Student: The target is an HTH LytTR-type domain-containing protein from Capnocytophaga, possibly just one domain of it: MYVEAILNPNYVLMTQEGTYLVEYLIGEVVFTTSISRAMIFTDLHVAHRFKTLLYERFRIKVSVNTYIY

The starting binder is an antibody Fv, numbered sequentially along each chain: VH: QVQLQQPGAELVKPGASVKLSCKASGYDITYSIMNWVKQRPGQGLEWIGNIIIFSELTHYNEKFKNKATLTVDTSSSTAYMQLSSLTSDDSAVYYCANEEDGTVYWGQGTLVTVSA VL: DIVMTQAAPSVPVTPGESVSISCRSSKSLLIEGDIYGLYWFLQRPGQSPQLLIYRASNRQSGVPDRFSGSGSGTAFTLRISRVEAEDVGVYYCLQSLNMRGTFGAGTKLELK

A model of the two together, with the target as the first chain:
């Protein structure tokens, strides 16, 4: 009922070019310039594992950024 | 020869839990997505959820988020779905389906029968 | 949540005819650019489902070219030219946005 969301921040994955991970399709990733459409991670550990996936599979470097909307 | 092996049947009692397995063979599932799908007898397909194997990131159909728990054991190439607090409404065939490189491979399904 | 509608629960067909199966979504299935999260599956009697079309219009390897997918936005069509007996079964559309799926209720293709 109250402000649990402020205590549990969300995360997004952002490229150096200022685009955000939207979707992981089979063997393909989709990025957008619109942060409001970004894939949301609620667990920081999972976000970092996905960051590792993007580099290991696609050689794409991202940062894990806090997102409060 | 990509194969997803599922047990053929599980007979379980109401109120119990069951853990269904889906063992992949014939390719490396590391970067794939494992989906789980329910089909009651004579009815259509319902998507339950998925897990992205490498990251273990999960997504659930809201209808099943308090029913199903998806996990993976990457060392054995086996994905799992645990169904909790079973009722007769959970009696169905449960498929695993693996998404890889523009392709989807399906298991043969596990028939879960919930019976007193 | 996205609602997927296959308005026809069954379609009777004579072998050799061409048919179309429709699928509509309650919101656009555009992911980005020209990528749509729309898939078509066939489930033949007694079998597991199989993928026919991915991302609205791409035929899965091994699927005959008499199957084609089209559409955009909220309206999608699976076309089957020169239907064969092996095409009997239930056809499902699936949306896959935000890594979450929703199947349509299915359209059963039946021989007359």
């Amino acid at each position: 009922m109250y402000v649990e969301a402020i205590l549990n921040p969300n995360y997004v994955l952002m490229t150096q070019e200022g685009t955000y991970l939207v979707e992981y399709l089979i063997g393909e990733v989709v990025f957008t310039t619109s942060i409001s459409r970004a894939m949301i991670f609620t667990d920081l550990h999972v976000a970092h594992r996905f960051k590792t996936l993007l580099y290991e599979r696609f050689r794409i470097k991202v940062s894990v950024n806090t997102y409060i909307y | 020869q990509v194969q997803l092996q599922q047990p053929g049947a599980e007979l379980v009692k109401p109120g119990a839990s069951v853990k269904l397995s889906c063992k992949a063979s014939g390719y490396d599932i590391t970067y794939s997505i494992m989906n789980w799908v329910k089909q009651r007898p004579g009815q259509g397909l319902e998507w339950i959820g998925n897990i992205i194997i490498f990251s273990e990131l999960t997504h659930y159909n809201e209808k099943f988020k308090n029913k199903a728990t998806l996990t993976v054991d990457t060392s054995s190439s086996t994905a799992y779905m645990q169904l909790s607090s079973l009722t007769s409404d959970d009696s169905a065939v449960y498929y695993c389906a693996n998404e890889e490189d523009g392709t989807v491979y399906w298991g043969q399904g596990t028939l879960v029968t919930v019976s007193a | 949540d996205i609602v997927m509608t296959q308005a026809a629960p069954s379609v009777p067909v004579t072998p050799g005819e061409s048919v179309s199966i429709s699928c509509r979504s309650s919101k656009s299935l555009l992911i980005e650019g020209d990528i749509y999260g729309l898939y078509w599956f066939l489930q033949r009697p007694g079998q597991s489902p199989q993928l026919l079309i991915y991302r609205a219009s791409n035929r899965q390897s091994g699927v005959p070219d008499r199957f084609s997918g089209s559409g955009s936005g909220t309206a999608f069509t699976l076309r089957i030219s020169r239907v064969e007996a092996e095409d009997v079964g239930v056809y499902y559309c699936l949306q896959s946005l935000n890594m979450r799926g929703t199947f349509g209720a299915g359209t059963k293709l039946e021989l007359k």

How does it sit?

Tutor: Heavy-chain CDR-H2 lies against the target's helical Val46, Arg49, Phe50 and Leu53, while CDR-H3 reaches Ile26 and Arg57. The light-chain loops cover strand residues including Glu23, Leu25, Glu28 and Val30, plus helical Arg37. All structures and binding effects here are computed, judged from how a prediction model rates the interface, and none is measured.

Student: The first step is light-chain N98T, in CDR-L3. Asn98 makes a backbone hydrogen bond with the target's Glu23.

Tutor: Computed binding goes down, and the starting design remains our template. The variant has no reliable predicted placement, so its contacts cannot tell us why.

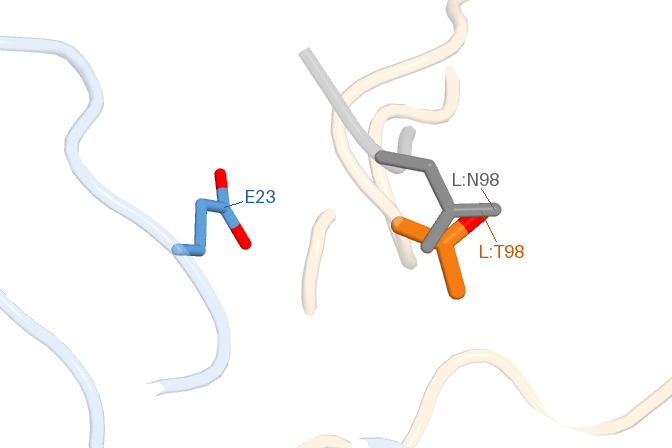
Light-chain N98T beside target Glu23, with the old side chain gray, the new one orange and target residues blue. These views use one predicted model apiece and draw its polar contacts as dashes; the text counts only contacts that most of the models share.

Student: What about heavy-chain Y31L/E56Q? Tyr31, in CDR-H1, rests on the target's Leu53 and Arg57 and has a backbone hydrogen bond with Tyr24. Glu56, in CDR-H2, pairs with target Arg49.

Tutor: The pair is predicted to weaken binding. Again the pose is too uncertain to read, and losing either the ring or the charge could be responsible.

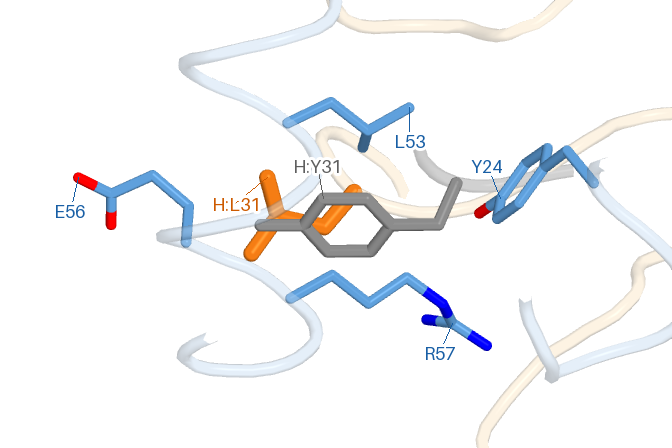
Heavy-chain Y31L with target Tyr24, Leu53, Glu56 and Arg57.

Student: Next is heavy-chain S55V. This CDR-H2 serine lies against the target's Arg49 and Phe50.

Tutor: The modelled interaction gets much stronger, and this becomes the template. Val55 keeps both contacts and adds target Val46. A branched, nonpolar side chain probably suits this greasy helix face better than a hydroxyl. The gain comes even though heavy-chain Glu56 loses its salt bridge to Arg49.

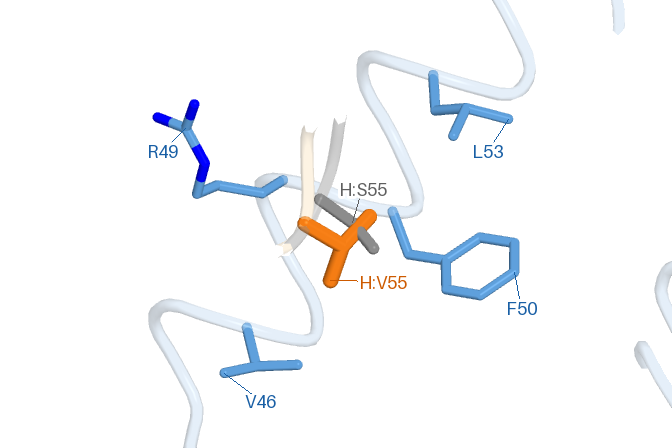
Heavy-chain S55V with target Val46, Arg49, Phe50 and Leu53.

Student: And light-chain S96A/L97F, in CDR-L3? Both residues graze the target's Glu23, and Ser96 also brushes Leu25.

Tutor: Computed binding hardly moves, so the template stays. Ala96 and Phe97 remain at the fringe, where they seem to have little to gain or lose.

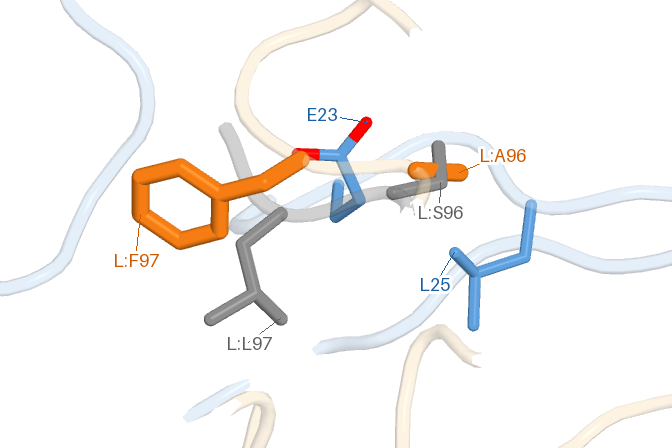
Light-chain S96A/L97F near target Glu23 and Leu25.

Student: Now light-chain I31V/S96P. Ile31, in CDR-L1, contacts the target's Glu23 and Val30, with a backbone hydrogen bond to Arg37. Ser96 is that same fringe residue.

Tutor: It ties with the template in silico and is not kept. Val31 retains those contacts and adds Leu25, and Pro96 reaches Ile26. Heavy-chain Tyr31 and Ile52 lose hold of target Tyr24, however, so gains and losses may cancel.

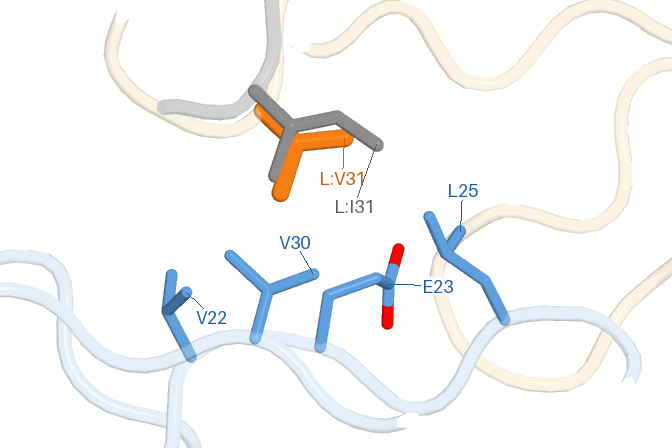
Light-chain I31V with target Val22, Glu23, Leu25 and Val30.

Student: How about heavy-chain Y31H with light-chain E32Y? Tyr31 lies across the target's Leu53, Glu56 and Arg57. Glu32, in CDR-L1, touches target Val30, hydrogen-bonds to Thr32 and forms a salt bridge with Arg37.

Tutor: The modelled interaction gets weaker. His31 keeps the helix contacts but drops the backbone bond with Tyr24. Tyr32 still meets Val30 and Thr32 but makes neither polar link. Leaving Arg37 without its acidic partner is a plausible cost, though either edit may contribute.

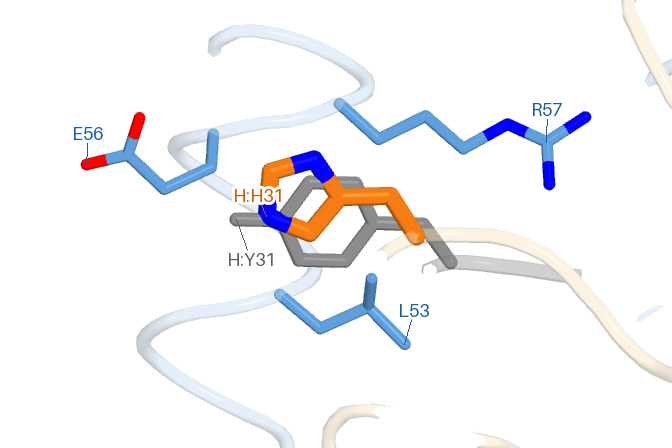
Heavy-chain Y31H with target Leu53, Glu56 and Arg57.

Student: Then heavy-chain G102R/T103R, in CDR-H3. Gly102 bonds backbone to backbone with the target's Ile26, which Thr103 only skims.

Tutor: These are predicted to strengthen binding, and both enter the template. Arg102 preserves the backbone bond and adds packing and a salt bridge with target Glu28, while Arg103 stays peripheral. The new charge pair is a likely reason, but neither edit is tested alone.

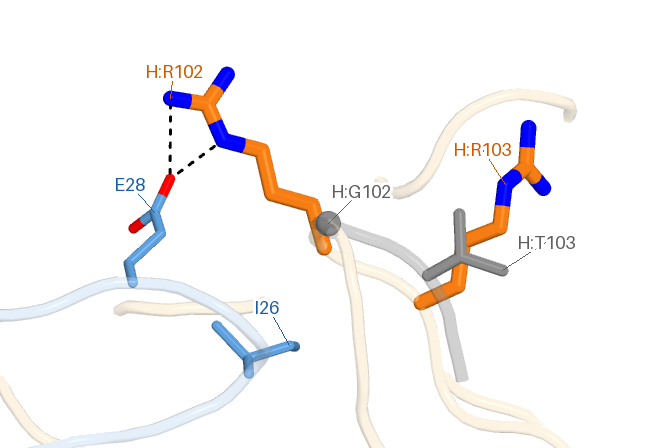
Heavy-chain G102R/T103R with target Ile26 and Glu28.

Student: What of heavy-chain F54L with light-chain L97F? Phe54, in CDR-H2, covers the target's Arg49, Thr52 and Leu53 and has a backbone hydrogen bond with Arg49. Leu97 grazes target Glu23.

Tutor: Computed binding falls sharply. Leu54 keeps the hydrogen bond but no longer presses against Arg49, and Phe97 remains marginal. Since L97F appeared earlier in a neutral pair, I suspect the missing ring, whose flat face can lie along an arginine side chain.

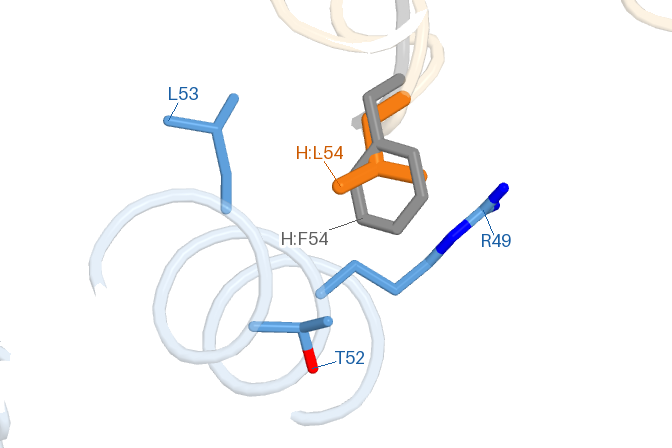
Heavy-chain F54L with target Arg49, Thr52 and Leu53.

Student: Next come heavy-chain L57W and light-chain I31L. Leu57, in CDR-H2, now touches only the target's Val46, and Ile31 sits on target Glu23 and Val30.

Tutor: Predicted binding is about level, and neither is adopted. Trp57 spreads over Met39, Phe41, Val46 and Phe50. Leu31 keeps the isoleucine's contacts, though neighbouring Glu32 slips off Val30. The contacts don't make clear why the wider coverage brings no net gain.

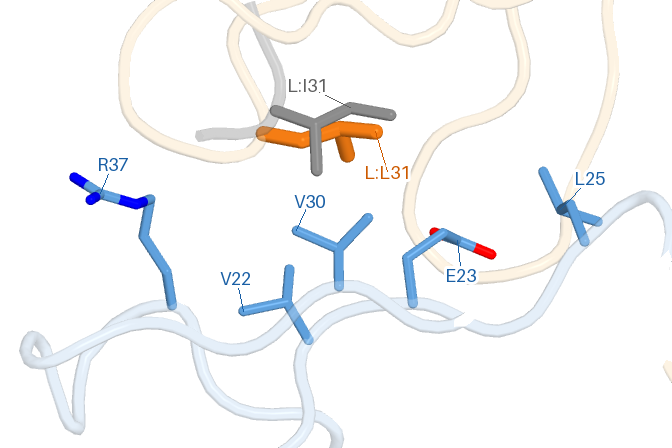
Light-chain I31L with target Val22, Glu23, Leu25, Val30 and Arg37.

Student: And heavy-chain I52Y/F54N, both in CDR-H2? Ile52 contacts the target's Tyr24 and Phe50, while Phe54 covers Arg49, Thr52 and Leu53.

Tutor: This underperforms by a wide margin in silico. Tyr52 keeps both partners, but Asn54 hardly reaches Arg49 and leaves the other two. A small polar side chain probably cannot replace the ring, although the bulkier Tyr52 may share the blame.

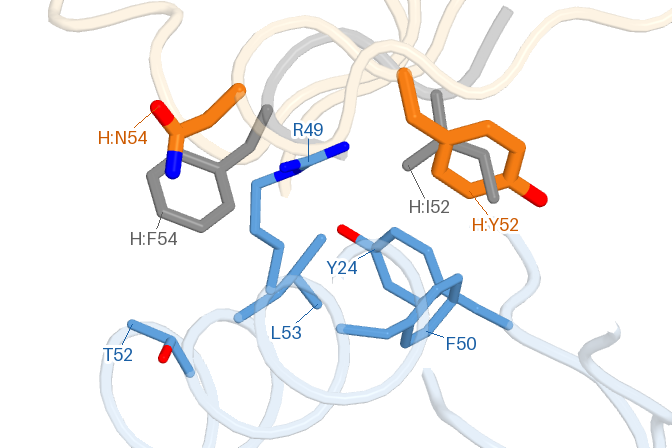
Heavy-chain I52Y/F54N with target Tyr24, Arg49, Phe50, Thr52 and Leu53.

Student: Suppose heavy-chain F54Y, at that same helix site, comes with light-chain I35F. Ile35, in CDR-L1, rests on the target's Val30.

Tutor: The modelled interaction is essentially unchanged, as is the template. Tyr54 reproduces the phenylalanine's contacts, consistent with the ring being what matters. Phe35 adds target Glu28 without evident benefit.

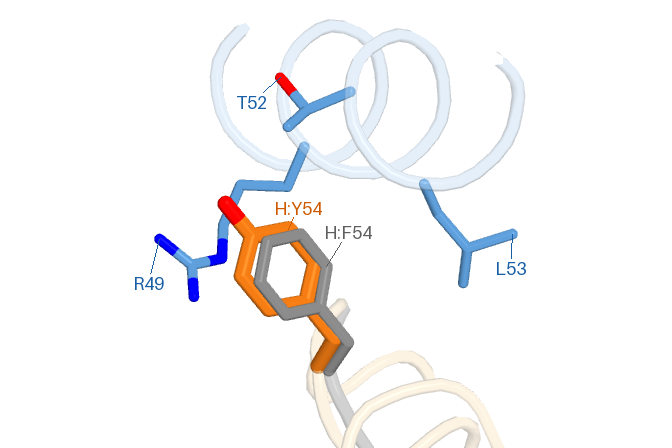
Heavy-chain F54Y with target Arg49, Thr52 and Leu53.

Student: What about heavy-chain F54V with light-chain E32F? These replace the ring over the target's Arg49, Thr52 and Leu53, and the acid linked to its Thr32 and Arg37.

Tutor: They are predicted to weaken binding greatly. Val54 holds only Leu53, and Phe32 only Thr32, with no hydrogen bond or salt bridge. Both patches lose contacts, so the cost cannot be divided between them.

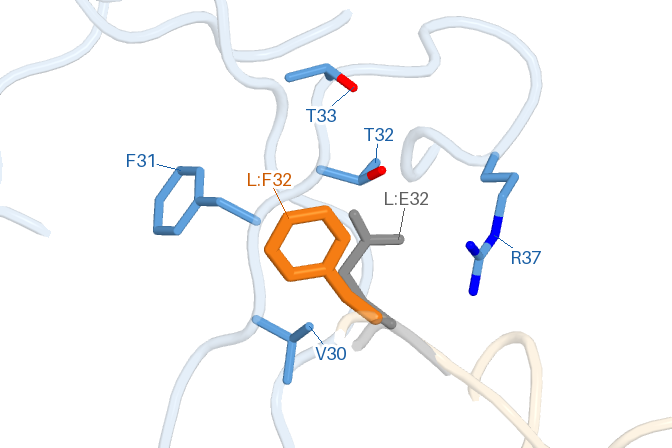
Light-chain E32F with target Val30, Phe31, Thr32, Thr33 and Arg37.

Student: And heavy-chain F54Y alone, where phenylalanine covers target Arg49, Thr52 and Leu53?

Tutor: Computed binding holds steady, and the template keeps Phe54. Tyr54 covers the same residues, though the backbone hydrogen bond with Arg49 is absent. That suggests the aromatic packing matters more than this bond, and the hydroxyl adds little.

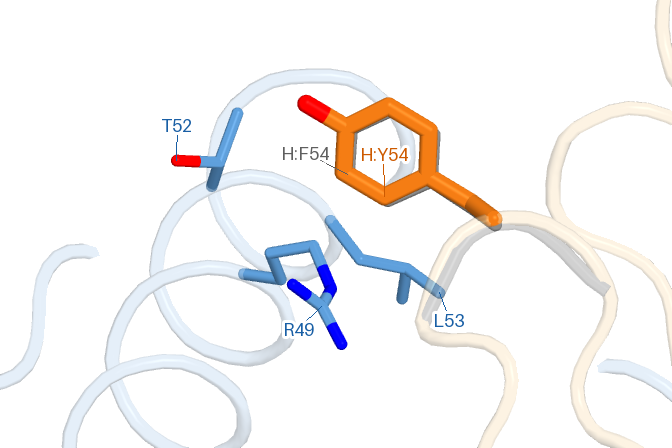
Heavy-chain F54Y on its own, with target Arg49, Thr52 and Leu53.

Student: Now heavy-chain L57W with light-chain R55M. Leu57 touches the target's Val46, and Arg55, in CDR-L2, forms a salt bridge with target Glu28.

Tutor: This outperforms the template in silico, so both are carried forward. Trp57 again spans Met39, Phe41, Val46 and Phe50. Met55 gives up the salt bridge but lies against Glu28 and Leu25, and light-chain Ile31 and Tyr39 also close on Leu25. Heavy-chain Arg102 still pairs with Glu28, perhaps freeing this position for nonpolar packing. L57W was in a neutral pair before, so the gain may come from Met55 or the combination.

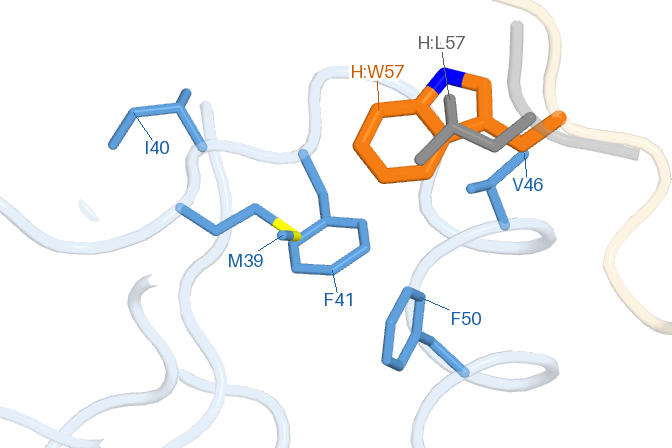
Heavy-chain L57W with target Met39, Ile40, Phe41, Val46 and Phe50.

Student: How about heavy-chain V55L with light-chain L97N? Val55 sits on the target's Val46, Arg49 and Phe50, and Leu97 brushes target Glu23.

Tutor: There is no clear change in predicted binding, and neither is kept. Leu55 trades Val46 for Leu53, apparently a fair nonpolar exchange. Asn97 stays on the margin.

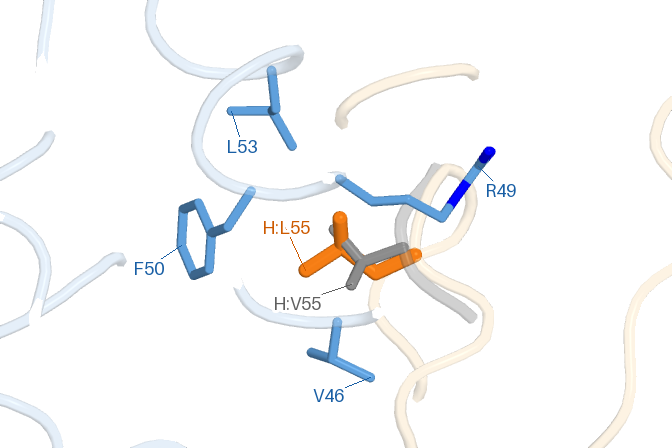
Heavy-chain V55L with target Val46, Arg49, Phe50 and Leu53.

Student: And heavy-chain V55S, returning serine to that spot on target Val46, Arg49 and Phe50?

Tutor: Computed binding goes down. Ser55 reaches only Phe50. This mirrors the earlier edit and supports the inference that the site needs nonpolar bulk, even with Trp57 nearby.

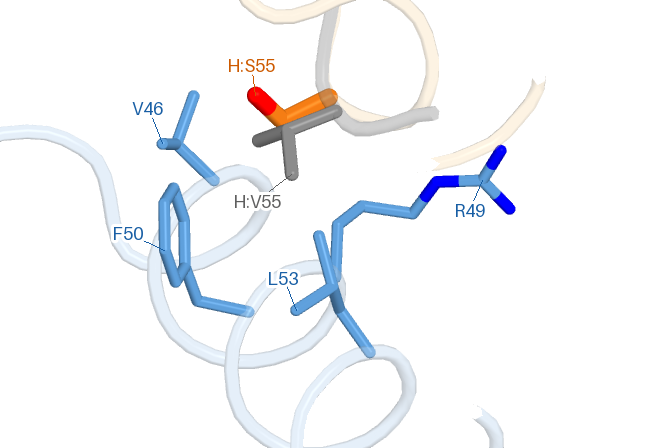
Heavy-chain V55S with target Val46, Arg49, Phe50 and Leu53.

Student: Next is light-chain I31V/E32Y. Ile31 now contacts the target's Val22, Glu23, Leu25 and Val30, with its backbone bond to Arg37. Glu32 still links to Thr32 and Arg37.

Tutor: The modelled interaction gets weaker. Val31 keeps only Glu23 and Val30, and Tyr32 loses the polar links, so neither holds Arg37. Every variant replacing Glu32 has fared worse, though always alongside another edit.

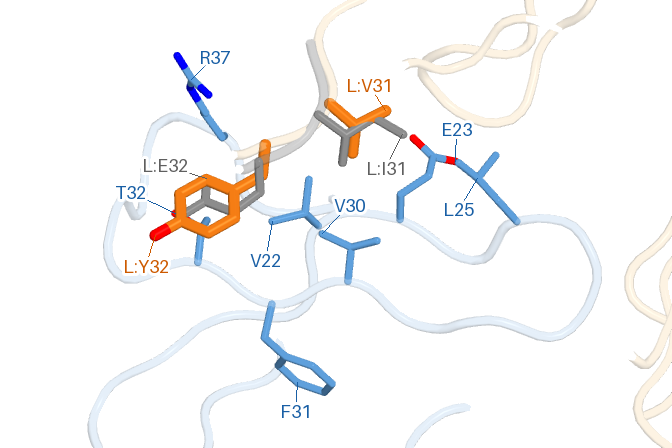
Light-chain I31V/E32Y with target Val22, Glu23, Leu25, Val30, Phe31, Thr32 and Arg37.

Student: What about heavy-chain I52R with light-chain I31V? Ile52 lies on the target's Tyr24 and Phe50, and Ile31 on its strand residues from Val22 to Val30.

Tutor: It underperforms the template in silico. Arg52 keeps Phe50 and gains a salt bridge with Glu23 and a bond to Tyr24's backbone, but stops packing against Tyr24. Val31 retains just Val22 and Val30. The polar gains may not repay the lost packing, but I31V was once in a neutral pair, so its share is unclear.

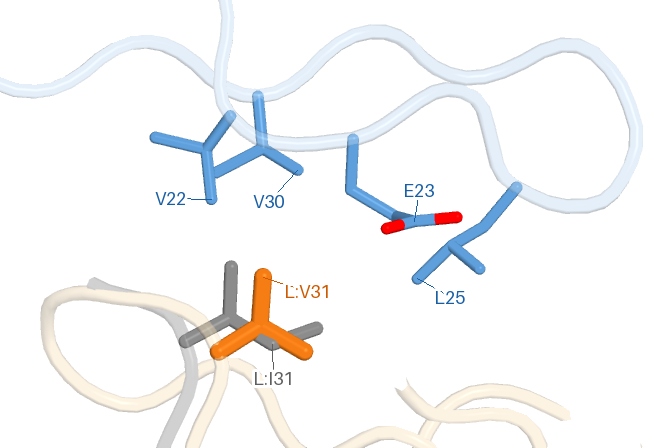
Light-chain I31V with target Val22, Glu23, Leu25 and Val30.

Student: Which design comes out best overall?

Tutor: The one with heavy-chain S55V/L57W/G102R/T103R and light-chain R55M. It has a confidently modelled interface and far stronger predicted binding than the start: VH: QVQLQQPGAELVKPGASVKLSCKASGYDITYSIMNWVKQRPGQGLEWIGNIIIFVEWTHYNEKFKNKATLTVDTSSSTAYMQLSSLTSDDSAVYYCANEEDRRVYWGQGTLVTVSA VL: DIVMTQAAPSVPVTPGESVSISCRSSKSLLIEGDIYGLYWFLQRPGQSPQLLIYMASNRQSGVPDRFSGSGSGTAFTLRISRVEAEDVGVYYCLQSLNMRGTFGAGTKLELK

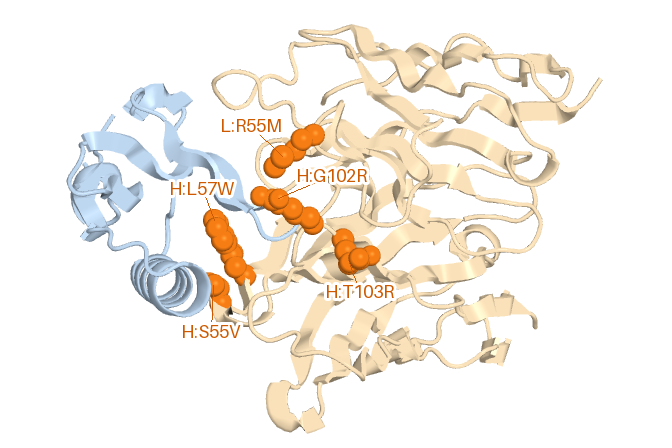
The final complex, with the target pale blue, the binder pale orange and side chains that differ from the start as orange spheres.

Student: So what does this target want from a binder?

Tutor: Along the target's helix, the predictions favor a nonpolar CDR-H2. The clearest evidence is for valine at heavy-chain 55, against Val46, Arg49 and Phe50, with leucine apparently tolerated. They also favor phenylalanine or tyrosine at heavy-chain 54, over Arg49, Thr52 and Leu53.

With less certainty, because the edits came in pairs, they favor heavy-chain Trp57 over Met39 and Phe41, heavy-chain Arg102 opposite Glu28, and light-chain Met55 against Leu25. They support keeping heavy-chain Tyr31 and Ile52 by target Tyr24, light-chain Ile31 on the strands, light-chain Glu32 opposite Arg37, and light-chain Asn98 beside Glu23. Light-chain 96 and 97 appear permissive.

The predictions argue against serine at heavy-chain 55 and threonine at light-chain 98 and, more tentatively, against losing the ring at heavy-chain 54, putting arginine at heavy-chain 52, or trading the acid at light-chain 32 for an aromatic.